User: The target is the Stage 0 sporulation protein A homolog from Bacillota.

Target sequence: MRKILIADDEISLRFLISETLDDDDSEIYQAKDGQEALELVYEKKPDLLILDVMMPKLTGYEVIEKLGTDKGNMKIMLLTAKAQLSDREKAMESGADYFLTKPFSPMELLDKVDNIFQLHSKKEEEL

Starting nanobody, numbered sequentially: QVQLQESGGGLVQAGGSLRLSCAASERGFRIVIMGWFRQAPGREREFLAQISGDGEYAYYAESVKDRTTISRDNAKNTVYLEMNNLNADDTGIYFCAAFARRLGNRRIAPEYWGQGTQVTVSS

In silico complex, binder last:
Amino acid sequence: MRKILIADDEISLRFLISETLDDDDSEIYQAKDGQEALELVYEKKPDLLILDVMMPKLTGYEVIEKLGTDKGNMKIMLLTAKAQLSDREKAMESGADYFLTKPFSPMELLDKVDNIFQLHSKKEEEL
Amino acid sequence: QVQLQESGGGLVQAGGSLRLSCAASERGFRIVIMGWFRQAPGREREFLAQISGDGEYAYYAESVKDRTTISRDNAKNTVYLEMNNLNADDTGIYFCAAFARRLGNRRIAPEYWGQGTQVTVSS
Repeated sequence: MRKILIADDEISLRFLISETLDDDDSEIYQAKDGQEALELVYEKKPDLLILDVMMPKLTGYEVIEKLGTDKGNMKIMLLTAKAQLSDREKAMESGADYFLTKPFSPMELLDKVDNIFQLHSKKEEEL
Repeated sequence: QVQLQESGGGLVQAGGSLRLSCAASERGFRIVIMGWFRQAPGREREFLAQISGDGEYAYYAESVKDRTTISRDNAKNTVYLEMNNLNADDTGIYFCAAFARRLGNRRIAPEYWGQGTQVTVSS
């Protein structure tokens, strides 16, 4: 069972991401702000955190900073509204593993997420 | 198979509005998310909007969100795009897209595209 946490304050985008990623092998959680995201990381221990940068209470960068080494093996994909050089440098230095610029299509999102899990689940398919 | 057919394009006056339709047929697939994209001459294809399967949640590109509405009529298996206050930058080919799942196989979700409909904005 793949655990995915989606943290974004825009309700429509959270549900569209959830609908895109929905399958029988995935359990999807949603957080409406950075504080709830942090709490759900500790409570649910997701395998993937899809994390918006601009959120109330804690930004995506602040969530990553507060997790520190508690992130463990969890993968973090940041969602950013801009692909400006300064935003990309900050994302790269933040401790996030992957990066996706808004707006994105359902297929762009699915391809990114499937690549992340396909690398980790490749041995499972061989067995 | 999923087949998509756009309609409602043509010549529109600047400041006017457009309403596009995209009828879908699906055999062996379930369409989940539908969306609209456009491509201006010499530019890459641009995301405009997408809508959830039940039609309740919509997401828009920032550049058009103030004047654009996506909607869906599942009884007709049709998605719509309304855009107001058109200008010359809105000229292009508008494409309907569907994100679908194969019935009985939930992990593969192919993406389908319509052939597009031309919208030309004149002053």

Expert: Every structure and effect described here comes from a prediction model, with no binding measurements behind it.

User: The binder's CDR3 residue Arg107 forms a salt bridge with target Asp23 and sits near target Arg2. What does arginine 107 to serine do?

Expert: It is predicted to be neutral. Ser107 makes no lasting contact, while binder Arg106 picks up target Asp22 and Asp23, which may compensate. The starting nanobody remains the parent sequence.

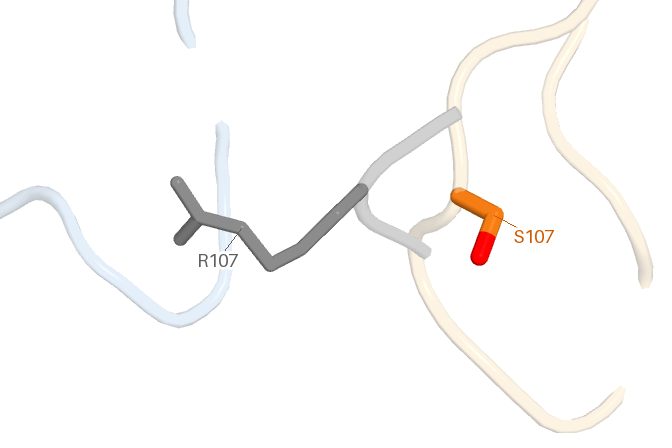
Arginine 107 to serine, with the old binder overlaid on the new pose; close-ups show old side chains gray, new ones orange and any target residues blue. Dashes in these pictures mark polar contacts in a single prediction; only those that persist from model to model count as bonds in the text.

User: In CDR2, Tyr59 rests against target Glu10, Leu13 and Pro103. What about tyrosine 59 to proline?

Expert: Predicted binding is much weaker, and the mutant cannot be placed reliably on the target. Proline removes a broad aromatic surface and probably distorts the strand too.

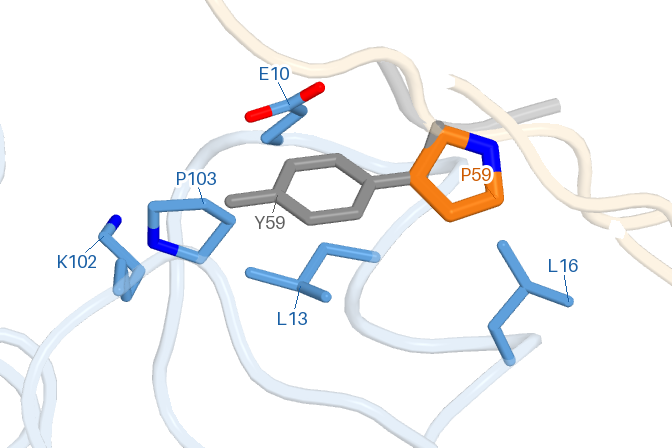
Tyrosine 59 to proline, overlaid on the earlier pose, with target Glu10, Leu13 and Pro103.

User: And glutamate 111 to tyrosine, where CDR3 meets target Met107?

Expert: Predicted affinity is about the same. Tyr111 lies against target Pro106, perhaps trading one contact for another, and binder Arg106 pairs with target Asp22. The edit is not kept.

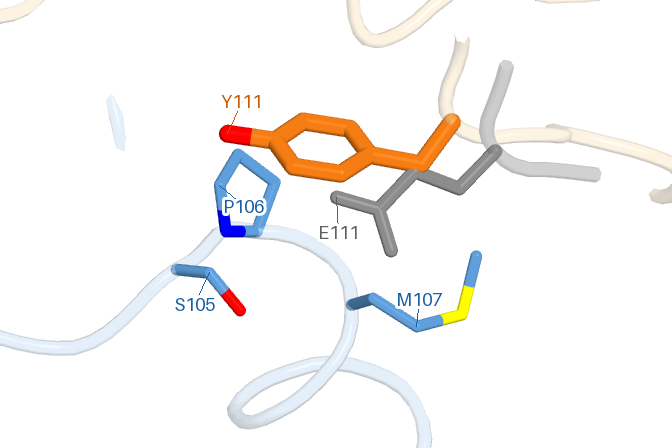
Glutamate 111 to tyrosine, with target Ser105, Pro106 and Met107.

User: Leu103 in CDR3 has no stable contact with the target. How does leucine 103 to isoleucine fare?

Expert: Predicted binding is stronger, and this mutant becomes the parent sequence. Ile103 also stays off the target, but binder Arg106 gains a salt bridge to target Asp22 and contact with Asp23. The branched side chain may reshape the loop, though neutral mutants show similar gains, so contacts alone don't explain it.

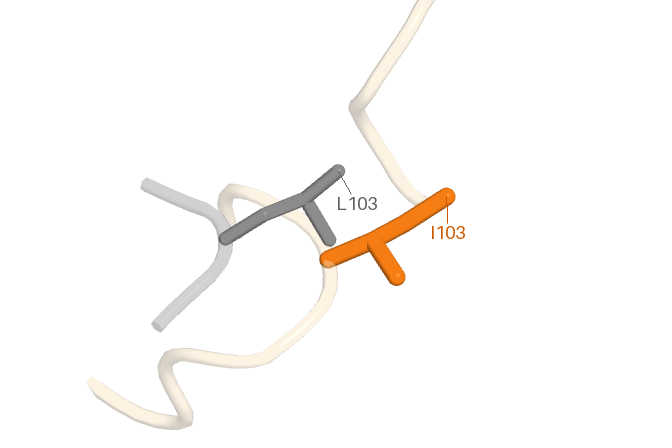
Leucine 103 to isoleucine, with no target residue close enough to draw.

User: The backbone of binder Ala58 hydrogen-bonds to target Ser12. What happens with alanine 58 to valine?

Expert: Predicted affinity is lower. Val58 only grazes target Ser12 and Leu16, the hydrogen bond disappears, and binder Tyr57 leaves target Ile11. The added bulk may nudge CDR2 off the helix.

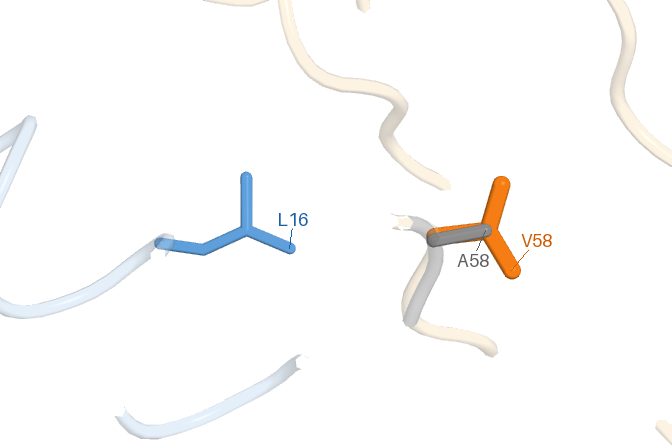
Alanine 58 to valine, with target Leu16.

User: Binder Arg107, still near target Arg2, now pairs with target Asp23 and Asp114. What about arginine 107 to glutamate?

Expert: This is predicted to be deleterious. Glu107 finds no steady partner. Binder Ile108 gains target Leu110, but binder Ala61 and Arg106 lose target Pro103 and Asp24, respectively. Since serine is tolerated in the earlier parent sequence, repulsion from this acidic patch seems a likelier cause than the missing salt bridges.

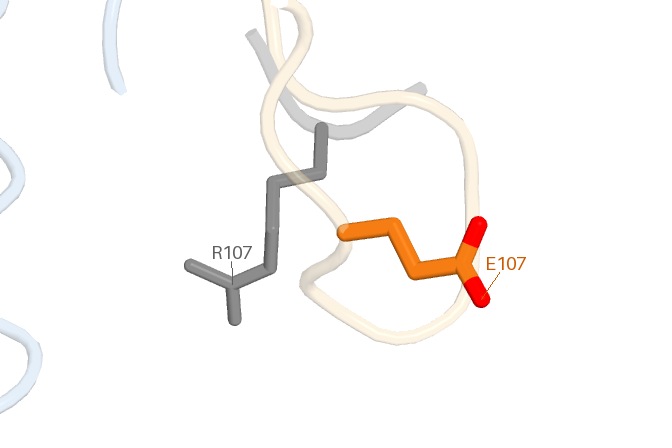
Arginine 107 to glutamate, with the old binder overlaid on the new pose and no target residue nearby.

User: How about glutamate 111 to aspartate, at the contact with target Met107?

Expert: The mutant is expected to be a much weaker binder. Asp111 still touches Met107, but binder Phe37, Ala61 and Phe99 lose target Ser105, Pro103 and Met107, respectively. With tyrosine tolerated here, the shorter side chain may hold its charge awkwardly and shift the surrounding packing.

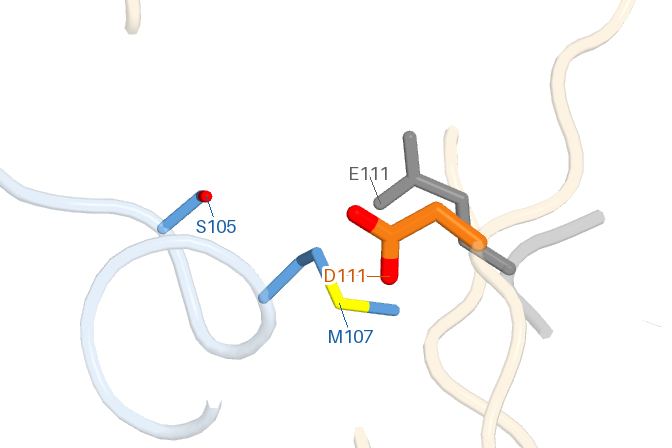
Glutamate 111 to aspartate, with target Ser105 and Met107.

User: Pro110 in CDR3 makes no consistent target contact. What does proline 110 to tyrosine do?

Expert: It is predicted to be beneficial and joins Ile103 in the parent sequence. Tyr110 lies along Lys123, Glu124 and Glu125 in the target's tail, hydrogen-bonding to Glu125, while binder Arg106 loses its packing against target Asp24. The gain could come from the new contacts or from releasing proline's backbone constraint.

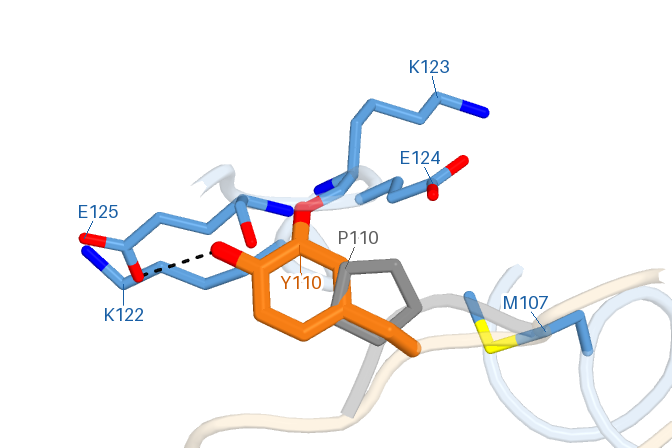
Proline 110 to tyrosine, with target Lys123, Glu124 and Glu125.

User: Tyr57 in CDR2 covers Ile11, Ser12 and Phe15 on a target helix. What about tyrosine 57 to phenylalanine?

Expert: Predicted binding is essentially unchanged, so tyrosine stays. Phe57 keeps the same contacts, suggesting that the hydroxyl adds little.

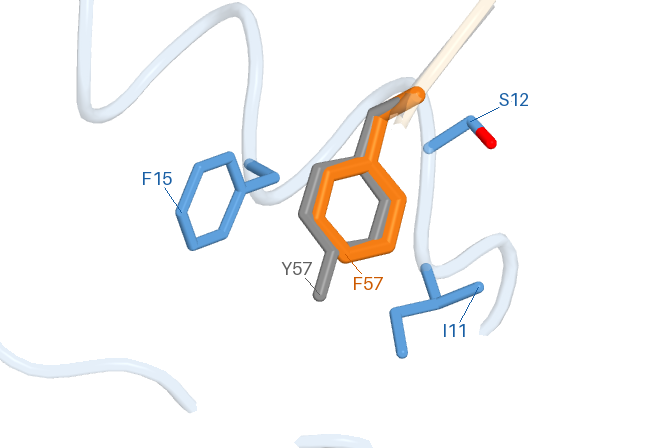
Tyrosine 57 to phenylalanine, with target Ile11, Ser12 and Phe15.

User: And tyrosine 57 to arginine, against that same patch?

Expert: This is also predicted to be neutral and is not kept. Arg57 retains those contacts and adds target Leu16, its long hydrocarbon stem plausibly replacing the ring. Binder Arg106 regains packing with target Asp24, while binder Tyr110 loses it with target Glu125.

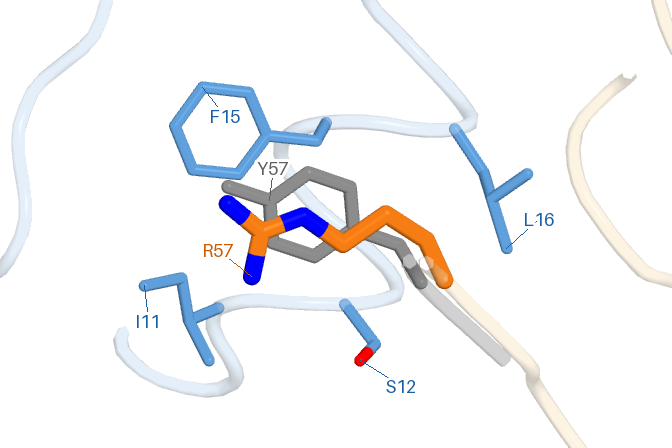
Tyrosine 57 to arginine, with target Ile11, Ser12, Phe15 and Leu16.

User: What does tyrosine 57 to asparagine do there?

Expert: Predicted affinity holds about level, and the parent sequence stands. Asn57 touches target Ser12 and Phe15 but not Ile11. Binder Ala58 loses its hydrogen bond, while binder Arg101 gains a salt bridge to target Asp23, possibly offsetting that.

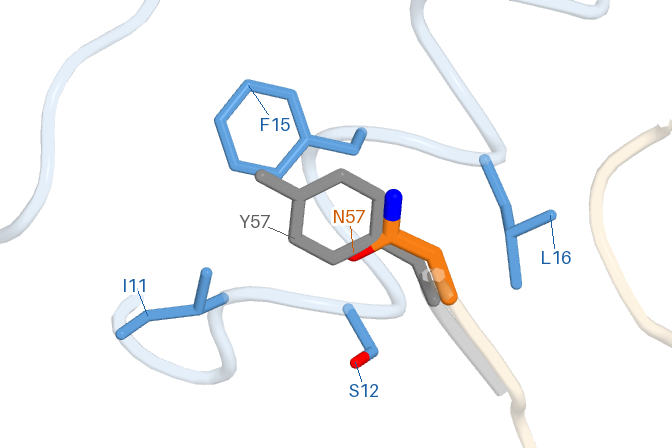
Tyrosine 57 to asparagine, with target Ile11, Ser12, Phe15 and Leu16.

User: Binder Tyr110 contacts target Lys123 through Glu125. What about tyrosine 110 to arginine?

Expert: The mutant is expected to bind about as well, and tyrosine stays. Arg110 has no lasting target contact. Binder Arg101 gains a salt bridge to target Asp23, and binder Arg106 loses one to target Asp24. Removing proline may therefore matter more than touching the tail.

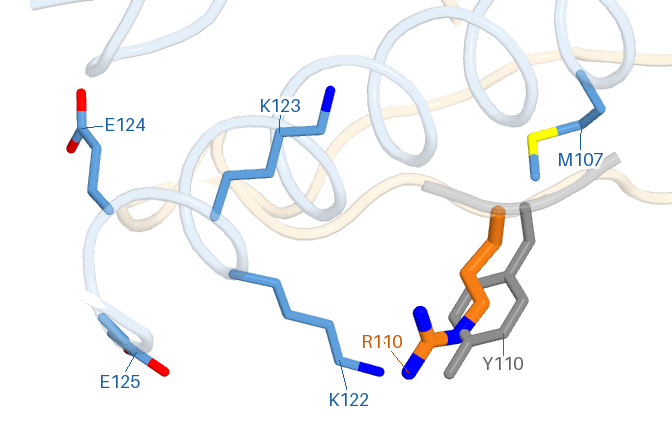
Tyrosine 110 to arginine, with target Met107 and Lys122 through Glu125.

User: Back at target Ile11, Ser12 and Phe15, how does the binder edit tyrosine 57 to glycine fare?

Expert: Predicted binding is weaker. Gly57 only skims target Ser12, Phe15 and Leu16, and binder Gln50 loses target Pro106. The position apparently needs some side chain, either to cover the helix or to steady CDR2.

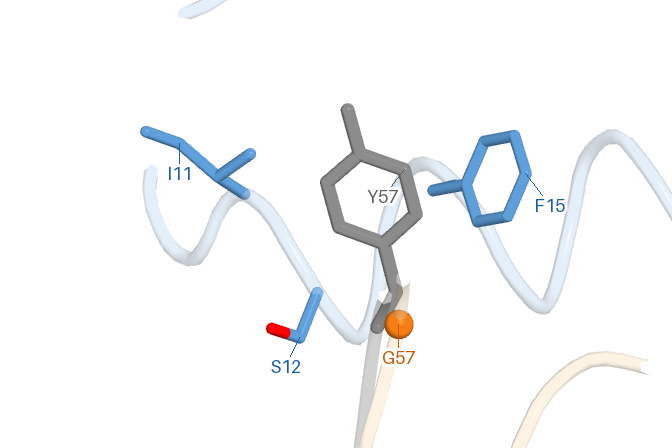
Tyrosine 57 to glycine, with target Ile11, Ser12 and Phe15.

User: Ala109 in CDR3 lightly brushes target Met107, Leu110, Lys122 and Lys123. What about alanine 109 to histidine?

Expert: Predicted affinity is lower. His109 presses against target Met107, Leu110 and Ser121, hydrogen-bonding to the serine. However, binder Ile33, Gln50 and Tyr110 lose packing with target Thr20, Pro106 and Glu125, respectively, so the ring may wedge the surfaces apart.

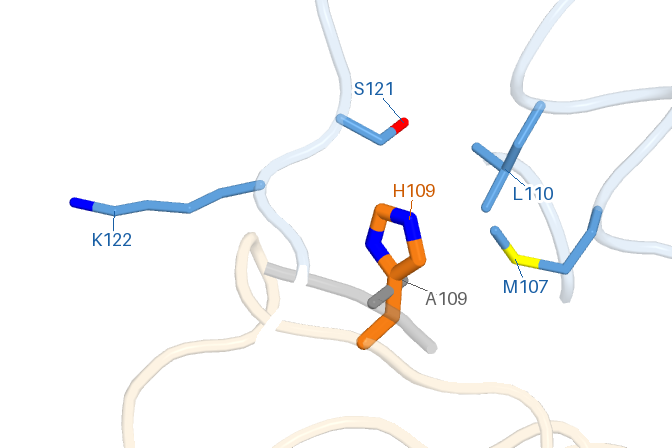
Alanine 109 to histidine, with target Met107, Leu110, Ser121 and Lys122.

User: And alanine 109 to tryptophan, in the same space?

Expert: That is predicted to be strongly deleterious. Trp109 contacts target Thr20, Met107 and Leu110 and hydrogen-bonds to Thr20's backbone. Binder Ile33 and Phe99 both lose Thr20, and Phe99 also loses Leu110. The larger ring seems to displace more valuable packing than it supplies.

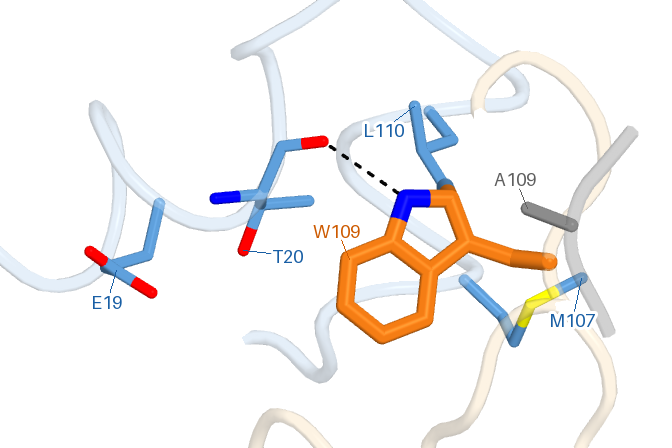
Alanine 109 to tryptophan, with target Glu19, Thr20, Met107 and Leu110.

User: Binder Ile108 just reaches target Lys122 and Glu125. What does isoleucine 108 to valine do?

Expert: It is predicted to be neutral and is not carried forward. Val108 grazes only Lys122, and binder Arg101 pairs with target Asp23. Such marginal contact probably leaves little to lose.

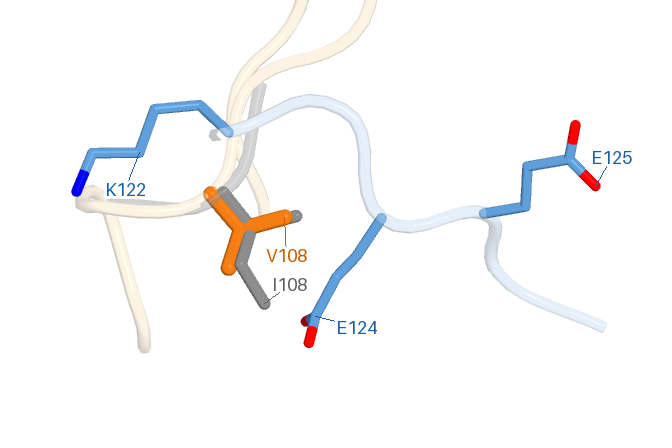
Isoleucine 108 to valine, with target Lys122, Glu124 and Glu125.

User: What about tyrosine 110 to histidine, where the binder's ring meets target Lys123 through Glu125?

Expert: Predicted binding is much the same, so tyrosine remains. His110 makes only glancing contact with target Met107 and Lys123, again suggesting that a close grip on the tail is dispensable.

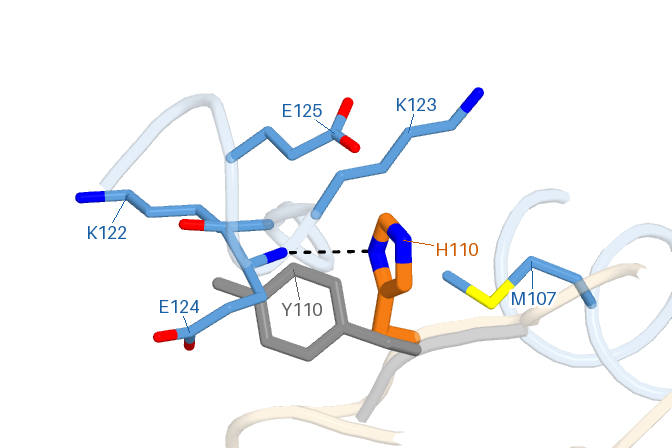
Tyrosine 110 to histidine, with target Met107 and Lys122 through Glu125.

User: And tyrosine 57 to isoleucine, facing target Ile11, Ser12 and Phe15?

Expert: Predicted affinity is similar, leaving the parent sequence unchanged. Ile57 sits against target Ser12, Phe15 and Leu16, apparently covering enough of the helix. Binder Gln50 loses target Pro106, so that loss alone is unlikely to explain the glycine result.

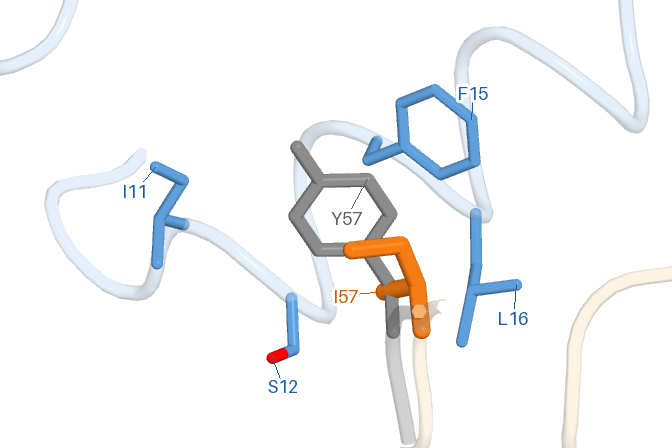
Tyrosine 57 to isoleucine, with target Ile11, Ser12, Phe15 and Leu16.

User: Which sequence comes out best overall?

Expert: The one combining leucine 103 to isoleucine with proline 110 to tyrosine, which is expected to be a much stronger binder than the starting nanobody and has a confidently modelled interface: QVQLQESGGGLVQAGGSLRLSCAASERGFRIVIMGWFRQAPGREREFLAQISGDGEYAYYAESVKDRTTISRDNAKNTVYLEMNNLNADDTGIYFCAAFARRIGNRRIAYEYWGQGTQVTVSS

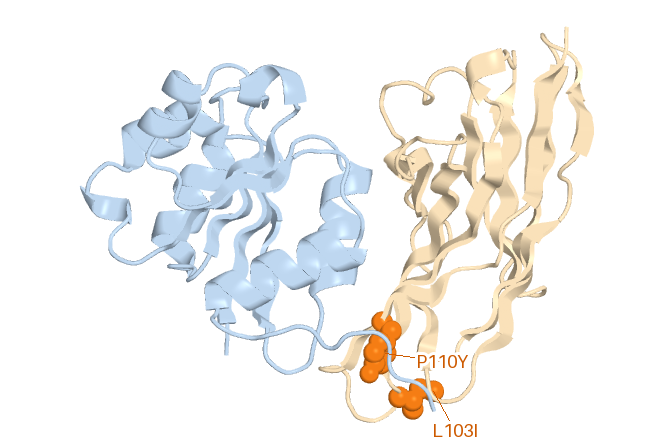
The final complex, with the target pale blue, the binder pale orange, and binder Ile103 and Tyr110 as orange spheres.

User: What does this target want from a binder?

Expert: The predictions favor aromatic and aliphatic packing across two target patches, Glu10 to Thr20 and Pro103 to Leu110. Binder Ile33, Gln50 and Phe99 span both, with Tyr59 on the first and framework Phe37 and Phe47 on the second. Of these, only Tyr59 is probed by an edit.

On the binder, they favor small residues at 58 and 109, something larger than glycine at 57, and glutamate or tyrosine at 111. Isoleucine is preferred to leucine at 103, and tyrosine to proline at 110, where arginine and histidine do about as well as tyrosine. Binder Arg101, Arg106 and Arg107 complement the target's acidic loop, Asp22 to Asp25.

The binder edits to avoid are proline at 59, glycine at 57, valine at 58, negative charge at 107, aspartate at 111 and bulky rings at 109, where new contacts appear to come at the expense of existing packing.